Biochemist: A methionine on a target helix sits in the middle of this site. The target is annotated as a flavin reductase from Catenuloplanes, and the binder is a nanobody, numbered sequentially.

Target: MNDSRITSSDAGPPGVRHIPDSAWQCARCGSEWPCESYKRTALRDYRRNRVALAMLMATYLHRFARDRPAAECVRAGARFLGWCRTRRPGRAAW

Starting binder: QVQLVESGGGLVQAGGSLRLSCAASGFTFRIFGYGWYRQAPGKEREFVAAISASGGSAYYADSVKGRFTISRDNAKNTVYLQMNSLKPEDTAVYYCAVLSTVGDDDGDLKFYWGQGTQVTVSS

Predicted structure:
């Protein structure tokens, strides 16, 4: 991997998107994937079709869980799907 | 218990058309949306199309835009996929999916999957 660098926020290398690496961390920022930058962009782009967003994220969930024991997947639904609906957080802006 | 029954698959020549149906029953909570997925042998299951239960908004994977149309009949809890201009690369098992809330909570979503229906497109 010629570009294994992980950078904070959106200041990553050119051409590196917020996509999962082999460890399911964000290839650009190093956070758990889906990272906050990915989620923000996805919620904006799918603002009129959150069903489609959830259906797309289910593909990633299925891929994530394929080769893992069920015990490691207990929180995977929340991780991949739980943010796809608009929520009212106590402190966060929307 | 939630049940999803796909139908309408079959063998068709390239350039042909098929219409898939999926009847959904047994829901005790609000349906949020419907979708279609497909899985070719040896490949990952991939998203095809989705439609919201409330807004009539539809979304398609780039590979099927302009050829496939998702629609629904909420009175019958049925979703359809009209597939036109079929290509051999559309050959797959097609799965219906329903996204539903579990109770009245903000983050608890659940997918329900059908058994799949085989679509085979010959050249």
């Amino acid at each position: 991997m010629n570009d294994s660098r992980i950078t904070s926020s959106d200041a990553g290398p050119p051409g590196v998107r917020h996509i999962p690496d082999s460890a399911w961390q964000c290839a650009r920022c190093g956070s758990e994937w889906p990272c906050e930058s990915y989620k923000r962009t996805a919620l904006r782009d799918y603002r009129r079709n959150r069903v489609a967003l959830a259906m797309l994220m289910a593909t990633y969930l299925h891929r994530f869980a394929r080769d893992r024991p069920a015990a490691e997947c207990v929180r995977a639904g929340a991780r991949f799907l739980g943010w796809c609906r608009t929520r009212r957080p106590g402190r966060a802006a929307w | 218990q939630v049940q999803l029954v796909e139908s309408g698959g079959g063998l068709v020549q390239a350039g042909g058309s098929l219409r898939l149906s999926c009847a959904a029953s047994g829901f005790t909570f609000r349906i949020f949306g419907y979708g279609w997925y497909r899985q070719a042998p040896g490949k990952e299951r991939e998203f095809v199309a989705a439609i919201s239960a409330s807004g009539g908004s539809a979304y398609y994977a780039d590979s099927v835009k302009g050829r496939f149309t998702i629609s629904r009949d909420n009175a019958k809890n049925t979703v359809y996929l009209q597939m036109n201009s079929l290509k051999p690369e559309d050959t797959a098992v097609y799965y219906c999916a329903v996204l539903s809330t579990v109770g009245d909570d903000d983050g608890d979503l659940k997918f329900y999957w059908g058994q799949g229906t085989q679509v085979t497109v010959s050249s």

Structural biologist: Every structure and binding effect here is computed, not measured. That methionine, M55, lies against the binder's Y37, F47, A50 and F111. Binder E44 forms a salt bridge with target R66, while F32 and L109 rest on target R85.

Biochemist: With that design as the baseline, where does the G33A, V98L, G107F variant land?

Structural biologist: Far below it in predicted binding. Binder G33 grazes target V51 and M55, V98 grazes M55, and G107 skims G82 and R87. Each replacement adds bulk, perhaps more than fits, and no reliable pose emerges.

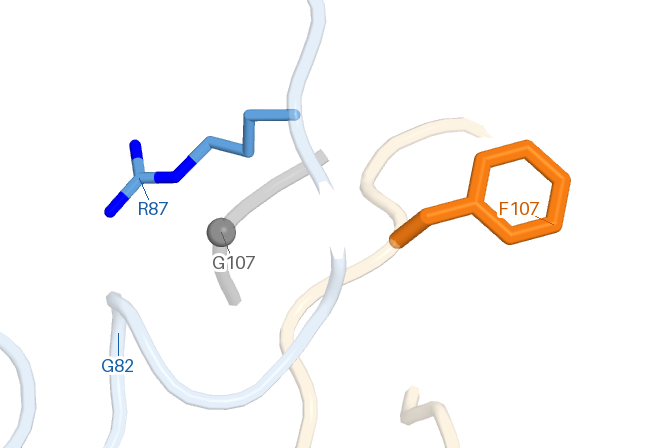
G107F overlaid on the baseline pose near target G82 and R87, with the old side chain gray, the new one orange and target residues blue. These views use one predicted model apiece and draw its polar contacts as dashes; the text goes by what most predictions agree on, which may be fewer bonds.

Biochemist: Do R30D, A50E and F111W improve affinity?

Structural biologist: No, predicted affinity drops sharply, leaving no dependable pose. R30D removes a positive charge near target R85, which sounds helpful. But A50E puts a charge where alanine meets the target's nonpolar A52 and M55, and F111W enlarges a ring already against M55 and A58.

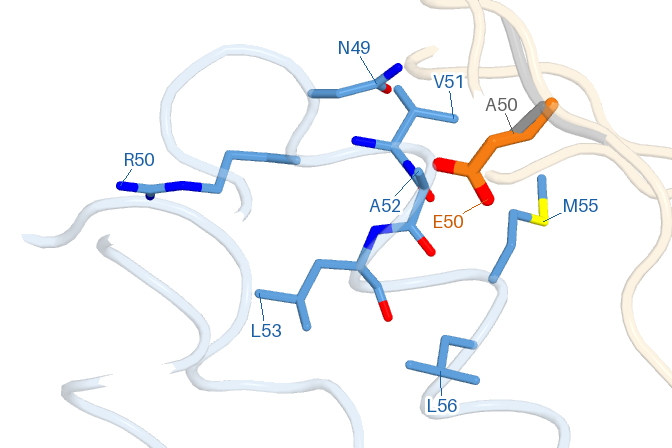
A50E overlaid on the baseline pose beside target V51, A52 and M55.

Biochemist: Do A50V, S57D and L109Y tend to improve or spoil binding?

Structural biologist: They tend to spoil it in the prediction, and the placement becomes uncertain. Valine may crowd target A52 and M55. An aspartate might suit target R48, which S57 brushes, and tyrosine could lie along R85 as L109 does, but neither benefit is evident.

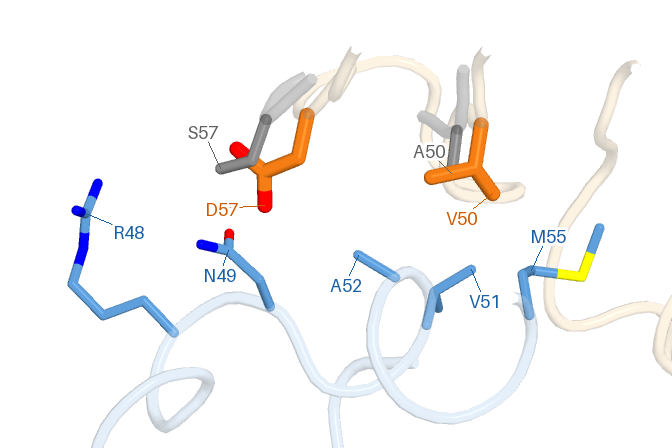
A50V and S57D with target R48, N49, A52 and M55.

Biochemist: Is the F32L, G55D variant predicted to bind more strongly?

Structural biologist: Yes, it appears to, and it becomes the baseline. In CDR1, F32 lies on target R85, whereas L32 meets W94, a plausible partner for a greasy side chain. Binder position 55, in CDR2, has no lasting contact as glycine or aspartate. That points toward leucine, though this step cannot separate them.

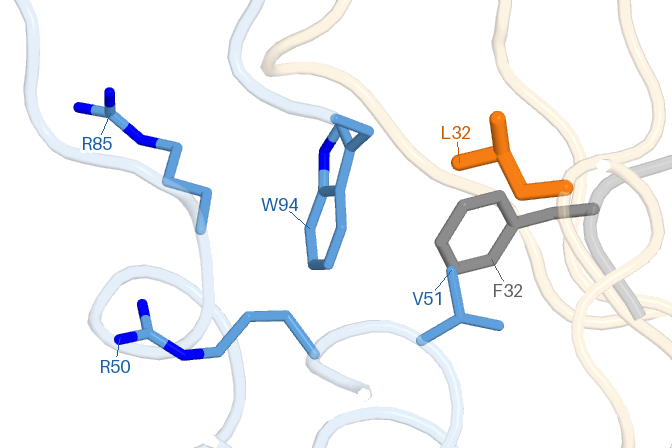
F32L with target V51, R85 and W94.

Biochemist: After L32H, S57G and L99R, does it bind more or less avidly?

Structural biologist: Much less avidly, the model suggests, with no credible pose. Histidine makes the contact with target W94 more polar, and glycine may loosen CDR2 near R48 and N49. L99R brings a charge to where CDR3 presses on target M55, which could be costly to bury.

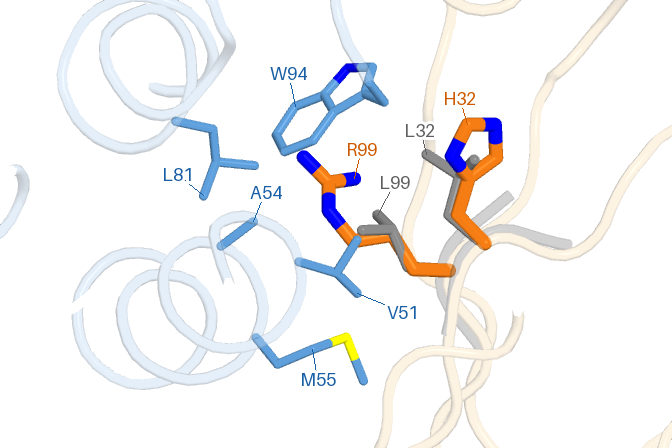
L99R and L32H overlaid on the baseline pose near target M55 and W94.

Biochemist: Characterise the effect of Y34F with G35E.

Structural biologist: Very unfavourable: predicted binding suffers and the pose is unresolved. Both CDR1 residues lightly touch target M55. Y34F only removes a hydroxyl, while G35E adds bulk and charge beside that nonpolar side chain, making it the likelier culprit.

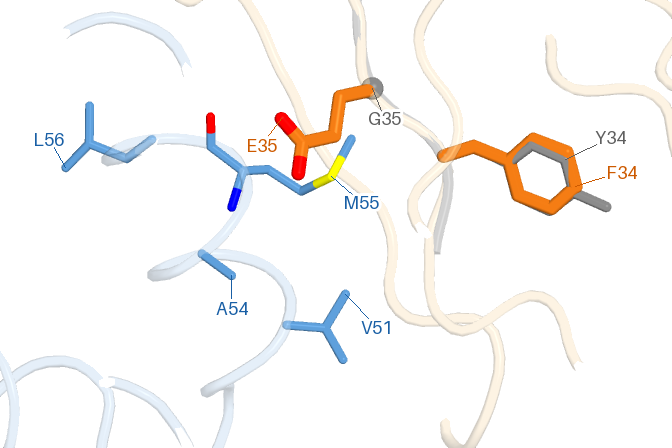
G35E and Y34F overlaid on the baseline pose near target V51 and M55.

Biochemist: Where do Y34S and F111Y land relative to the baseline?

Structural biologist: Below it, as computed. Serine grazes target M55 just as Y34 does. F111 in CDR3 contacts target M55, A58 and L81, but tyrosine keeps only A58. Its hydroxyl may suit that greasy patch poorly, although losing the ring at binder position 34 could also matter.

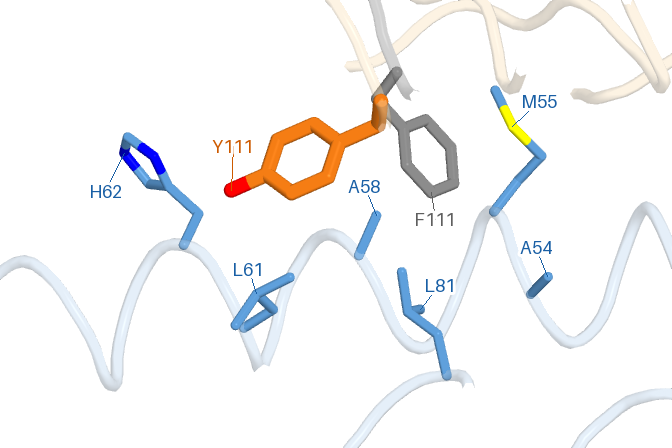
F111Y with target M55, A58 and L81.

Biochemist: Does affinity improve with G33S and S57A?

Structural biologist: No, modelled affinity falls steeply, and no pose is trustworthy. S57A merely removes a hydroxyl at the fringe, by target R48 and N49. Binder G33, near target V51 and M55, may need its small size or backbone freedom, though the slight contacts don't explain such a loss.

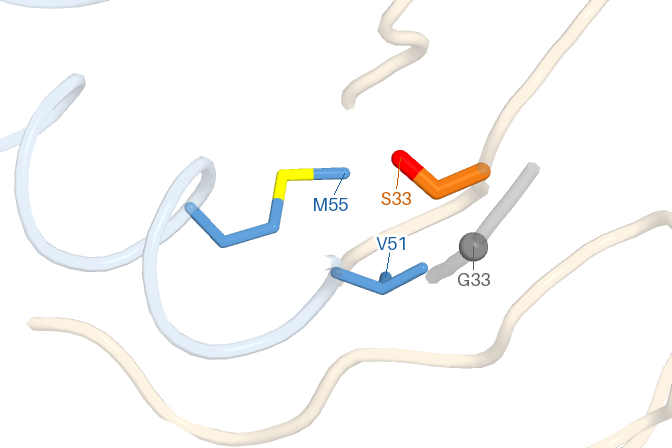
G33S with target V51 and M55.

Biochemist: Do L32A and L99Y help or spoil binding?

Structural biologist: They are predicted to spoil it badly, with no settled arrangement. Alanine has less reach than leucine toward target W94, and tyrosine sets a broad, rigid ring where L99 fits against target M55. Either could be responsible.

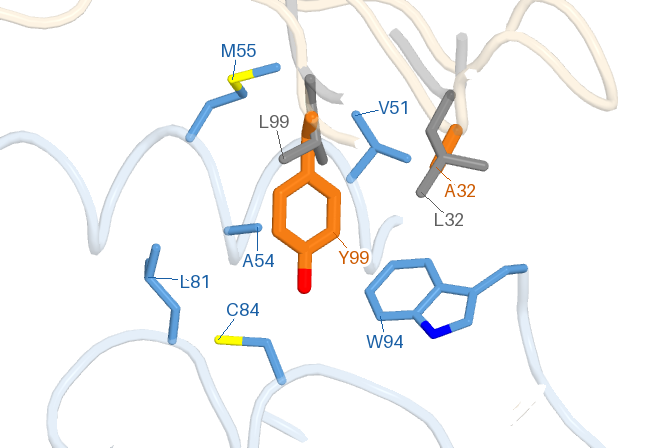
L99Y and L32A with target M55, L81 and W94.

Biochemist: Should G33Y, L99Y and F111V together bind more strongly?

Structural biologist: No, far more weakly by prediction, and without a convincing pose. The tyrosines add rings near target V51 and M55, while valine shrinks the side chain covering M55, A58 and L81. Crowding by the tyrosines could mask whatever valine does.

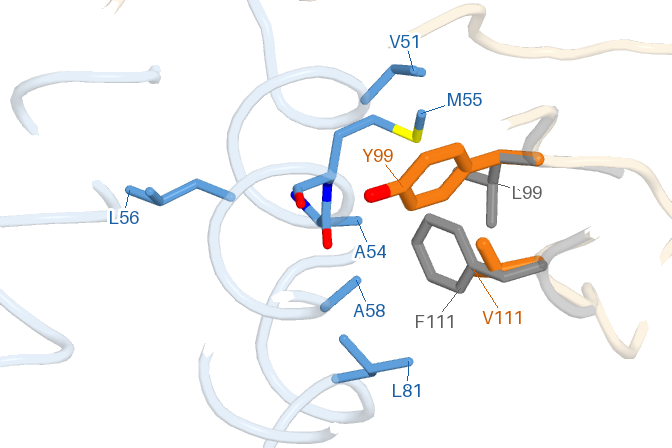
F111V and L99Y overlaid on the baseline pose near target M55, A58 and L81.

Biochemist: More or less avid after G35P and S57T?

Structural biologist: Far less, it seems from the model, which cannot place the binder securely. Threonine is a modest change beside target R48 and N49. Proline, replacing a glycine near target M55, restricts the backbone and removes its amide hydrogen, possibly distorting that strand.

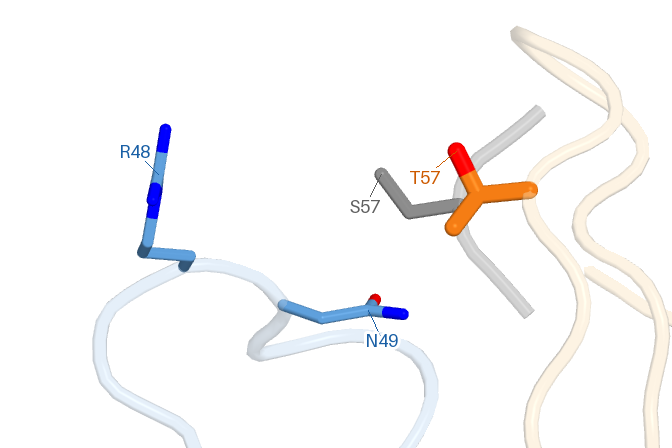
S57T with target R48 and N49.

Biochemist: How would you characterise R30M, A50F and the binder's A58Y?

Structural biologist: Strongly unfavourable for predicted binding, with no clear pose. Binder R30 only skims target W94, and binder A58 skims N49. A50, however, sits directly on target A52 and M55. Glutamate, valine and phenylalanine there all appear in losing variants, suggesting little spare room.

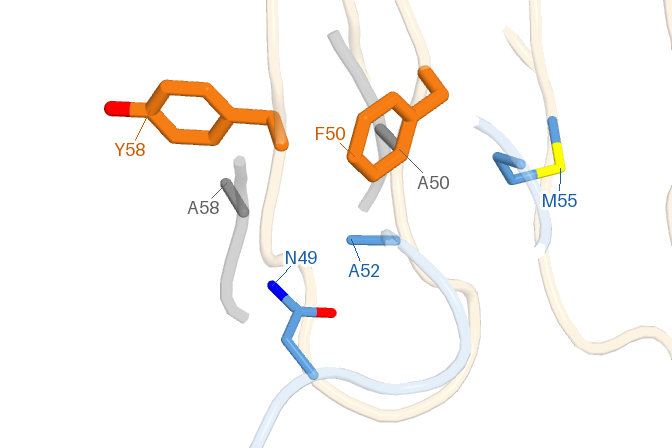
A50F and A58Y with target N49, A52 and M55.

Biochemist: Where does the G35I, L99F, G107L variant fall?

Structural biologist: Far below the baseline in the prediction, its placement unresolved. Binder G107 has no persistent contact to lose. The other replacements both add bulk beside target M55, so I infer that greasiness alone is insufficient there and shape matters too.

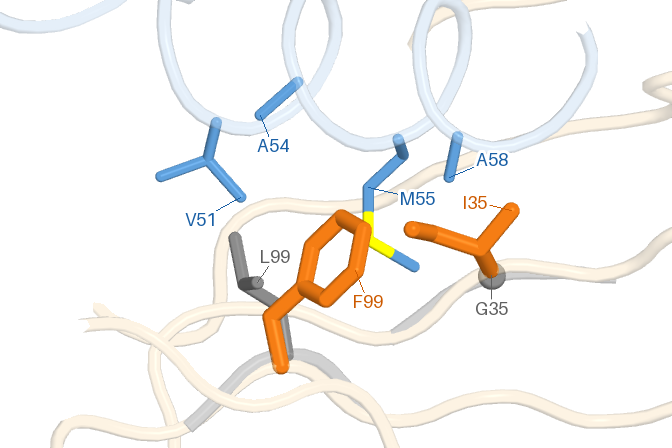
L99F and G35I overlaid on the baseline pose near target A54 and M55.

Biochemist: Is affinity better with S52D, D106V and L109F?

Structural biologist: No, computed affinity drops, and the pose shifts. Binder S52 grazes target N49 and V51, and aspartate grazes only V51. D106 lies on target A92 and A93 and makes a backbone hydrogen bond with W94; valine's backbone bonds to T86 instead. Position 109 moves from target W94 to R85. Binder L32 also loses W94, and F47 loses target L56. Giving up the hold on the target's tail may explain the decline.

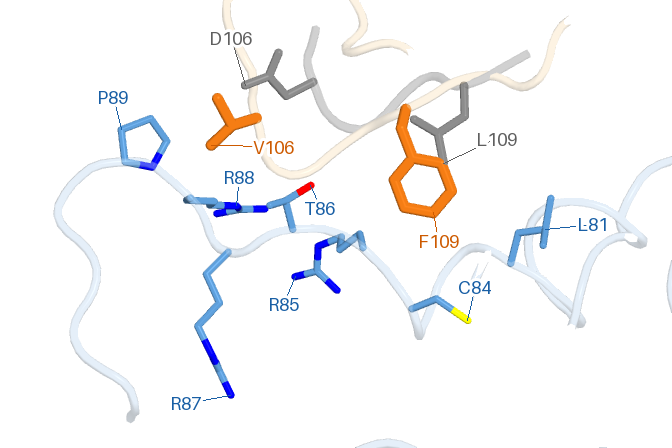
D106V and L109F with target R85, T86 and R87.

Biochemist: Do Y34F, G35P and F111W tend to improve binding or spoil it?

Structural biologist: They spoil it severely in the model, and no reliable pose remains. Positions 34 and 35 border target M55, where proline may again strain the binder's backbone. Tryptophan may be oversized for the patch F111 covers, target M55, A58 and L81.

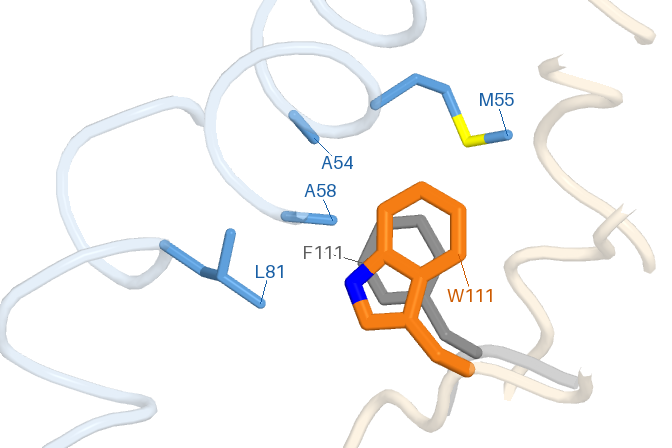
F111W overlaid on the baseline pose near target M55, A58 and L81.

Biochemist: Is stronger binding expected from L32G, G33F and D106K?

Structural biologist: No, much weaker, with the pose in doubt. L32G removes the side chain touching target W94, and D106K reverses a charge beside that same tail, on an arginine-rich target. G33F adds a ring near target V51 and M55, where only glycine has accompanied a dependable pose.

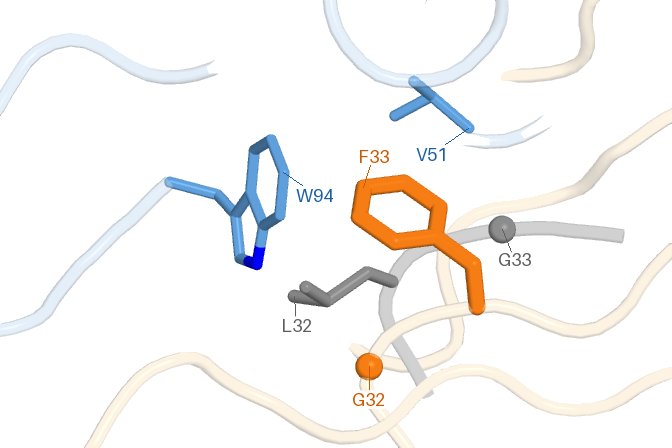
G33F and L32G with target V51 and W94.

Biochemist: After S52D, T101P and F111V, is the binder more or less avid?

Structural biologist: Far more avid, by prediction, so this becomes the baseline. Binder D52 now rests against target V51, which serine only grazes. V111 gives up target M55 but keeps A58 and L81, while binder L99 gains target A54 and W113 gains A58. The smaller valine may let its neighbours settle onto the helix. Position 101 has no stable contact before or after, though proline could stiffen CDR3. S52D and F111V each also occur in a losing variant, so no single replacement earns the credit.

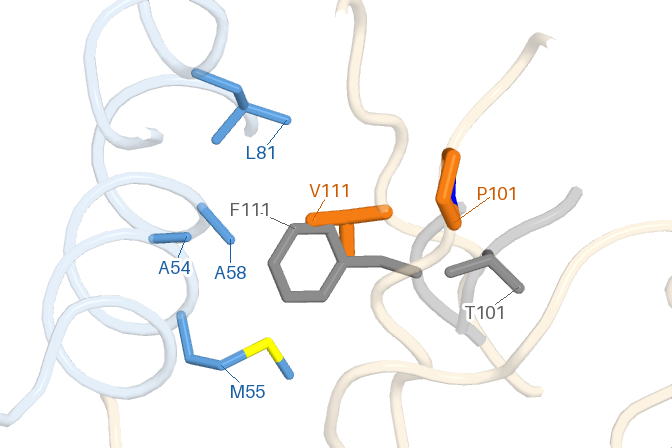
F111V and T101P with target A54, M55, A58 and L81.

Biochemist: Which design is best overall?

Structural biologist: That one, carrying F32L, S52D, G55D, T101P and F111V. It is predicted to bind far better than the start, with moderate confidence in its interface.

Final binder: QVQLVESGGGLVQAGGSLRLSCAASGFTFRILGYGWYRQAPGKEREFVAAIDASDGSAYYADSVKGRFTISRDNAKNTVYLQMNSLKPEDTAVYYCAVLSPVGDDDGDLKVYWGQGTQVTVSS

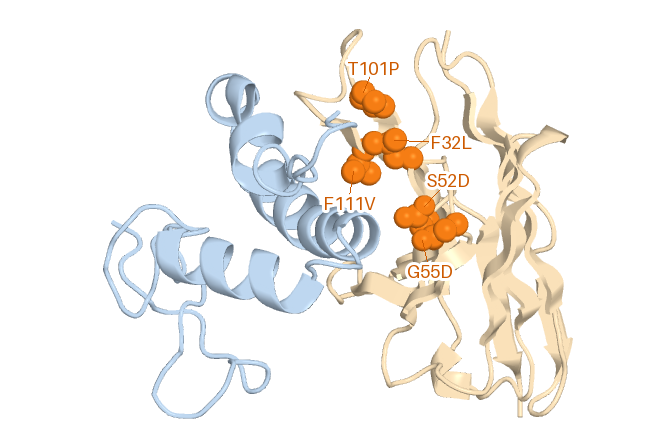
The final complex, target pale blue and binder pale orange, with side chains that differ from the start as orange spheres.

Biochemist: So what does this target want from a binder?

Structural biologist: The predictions favor a close, mostly nonpolar fit around target M55. The binder's Y37, F47, A50 and L99 surround it, with Y37 also hydrogen bonding to its backbone. L99 extends to target V51 and A54, and the modest aliphatic side chains of L109 and V111 cover L81. At one end, binder D52 and Y59 meet target V51 and A52; at the other, framework E44, R45 and W113 reach R63, H62 and A58.

They also favor keeping the binder's glycines at 33 and 35, alanine at 50, serine at 57 and leucine at 32 and 99. Avoid added bulk or charge beside target M55, and rings larger than phenylalanine at binder position 111. Since every step combines replacements, these preferences remain inferences.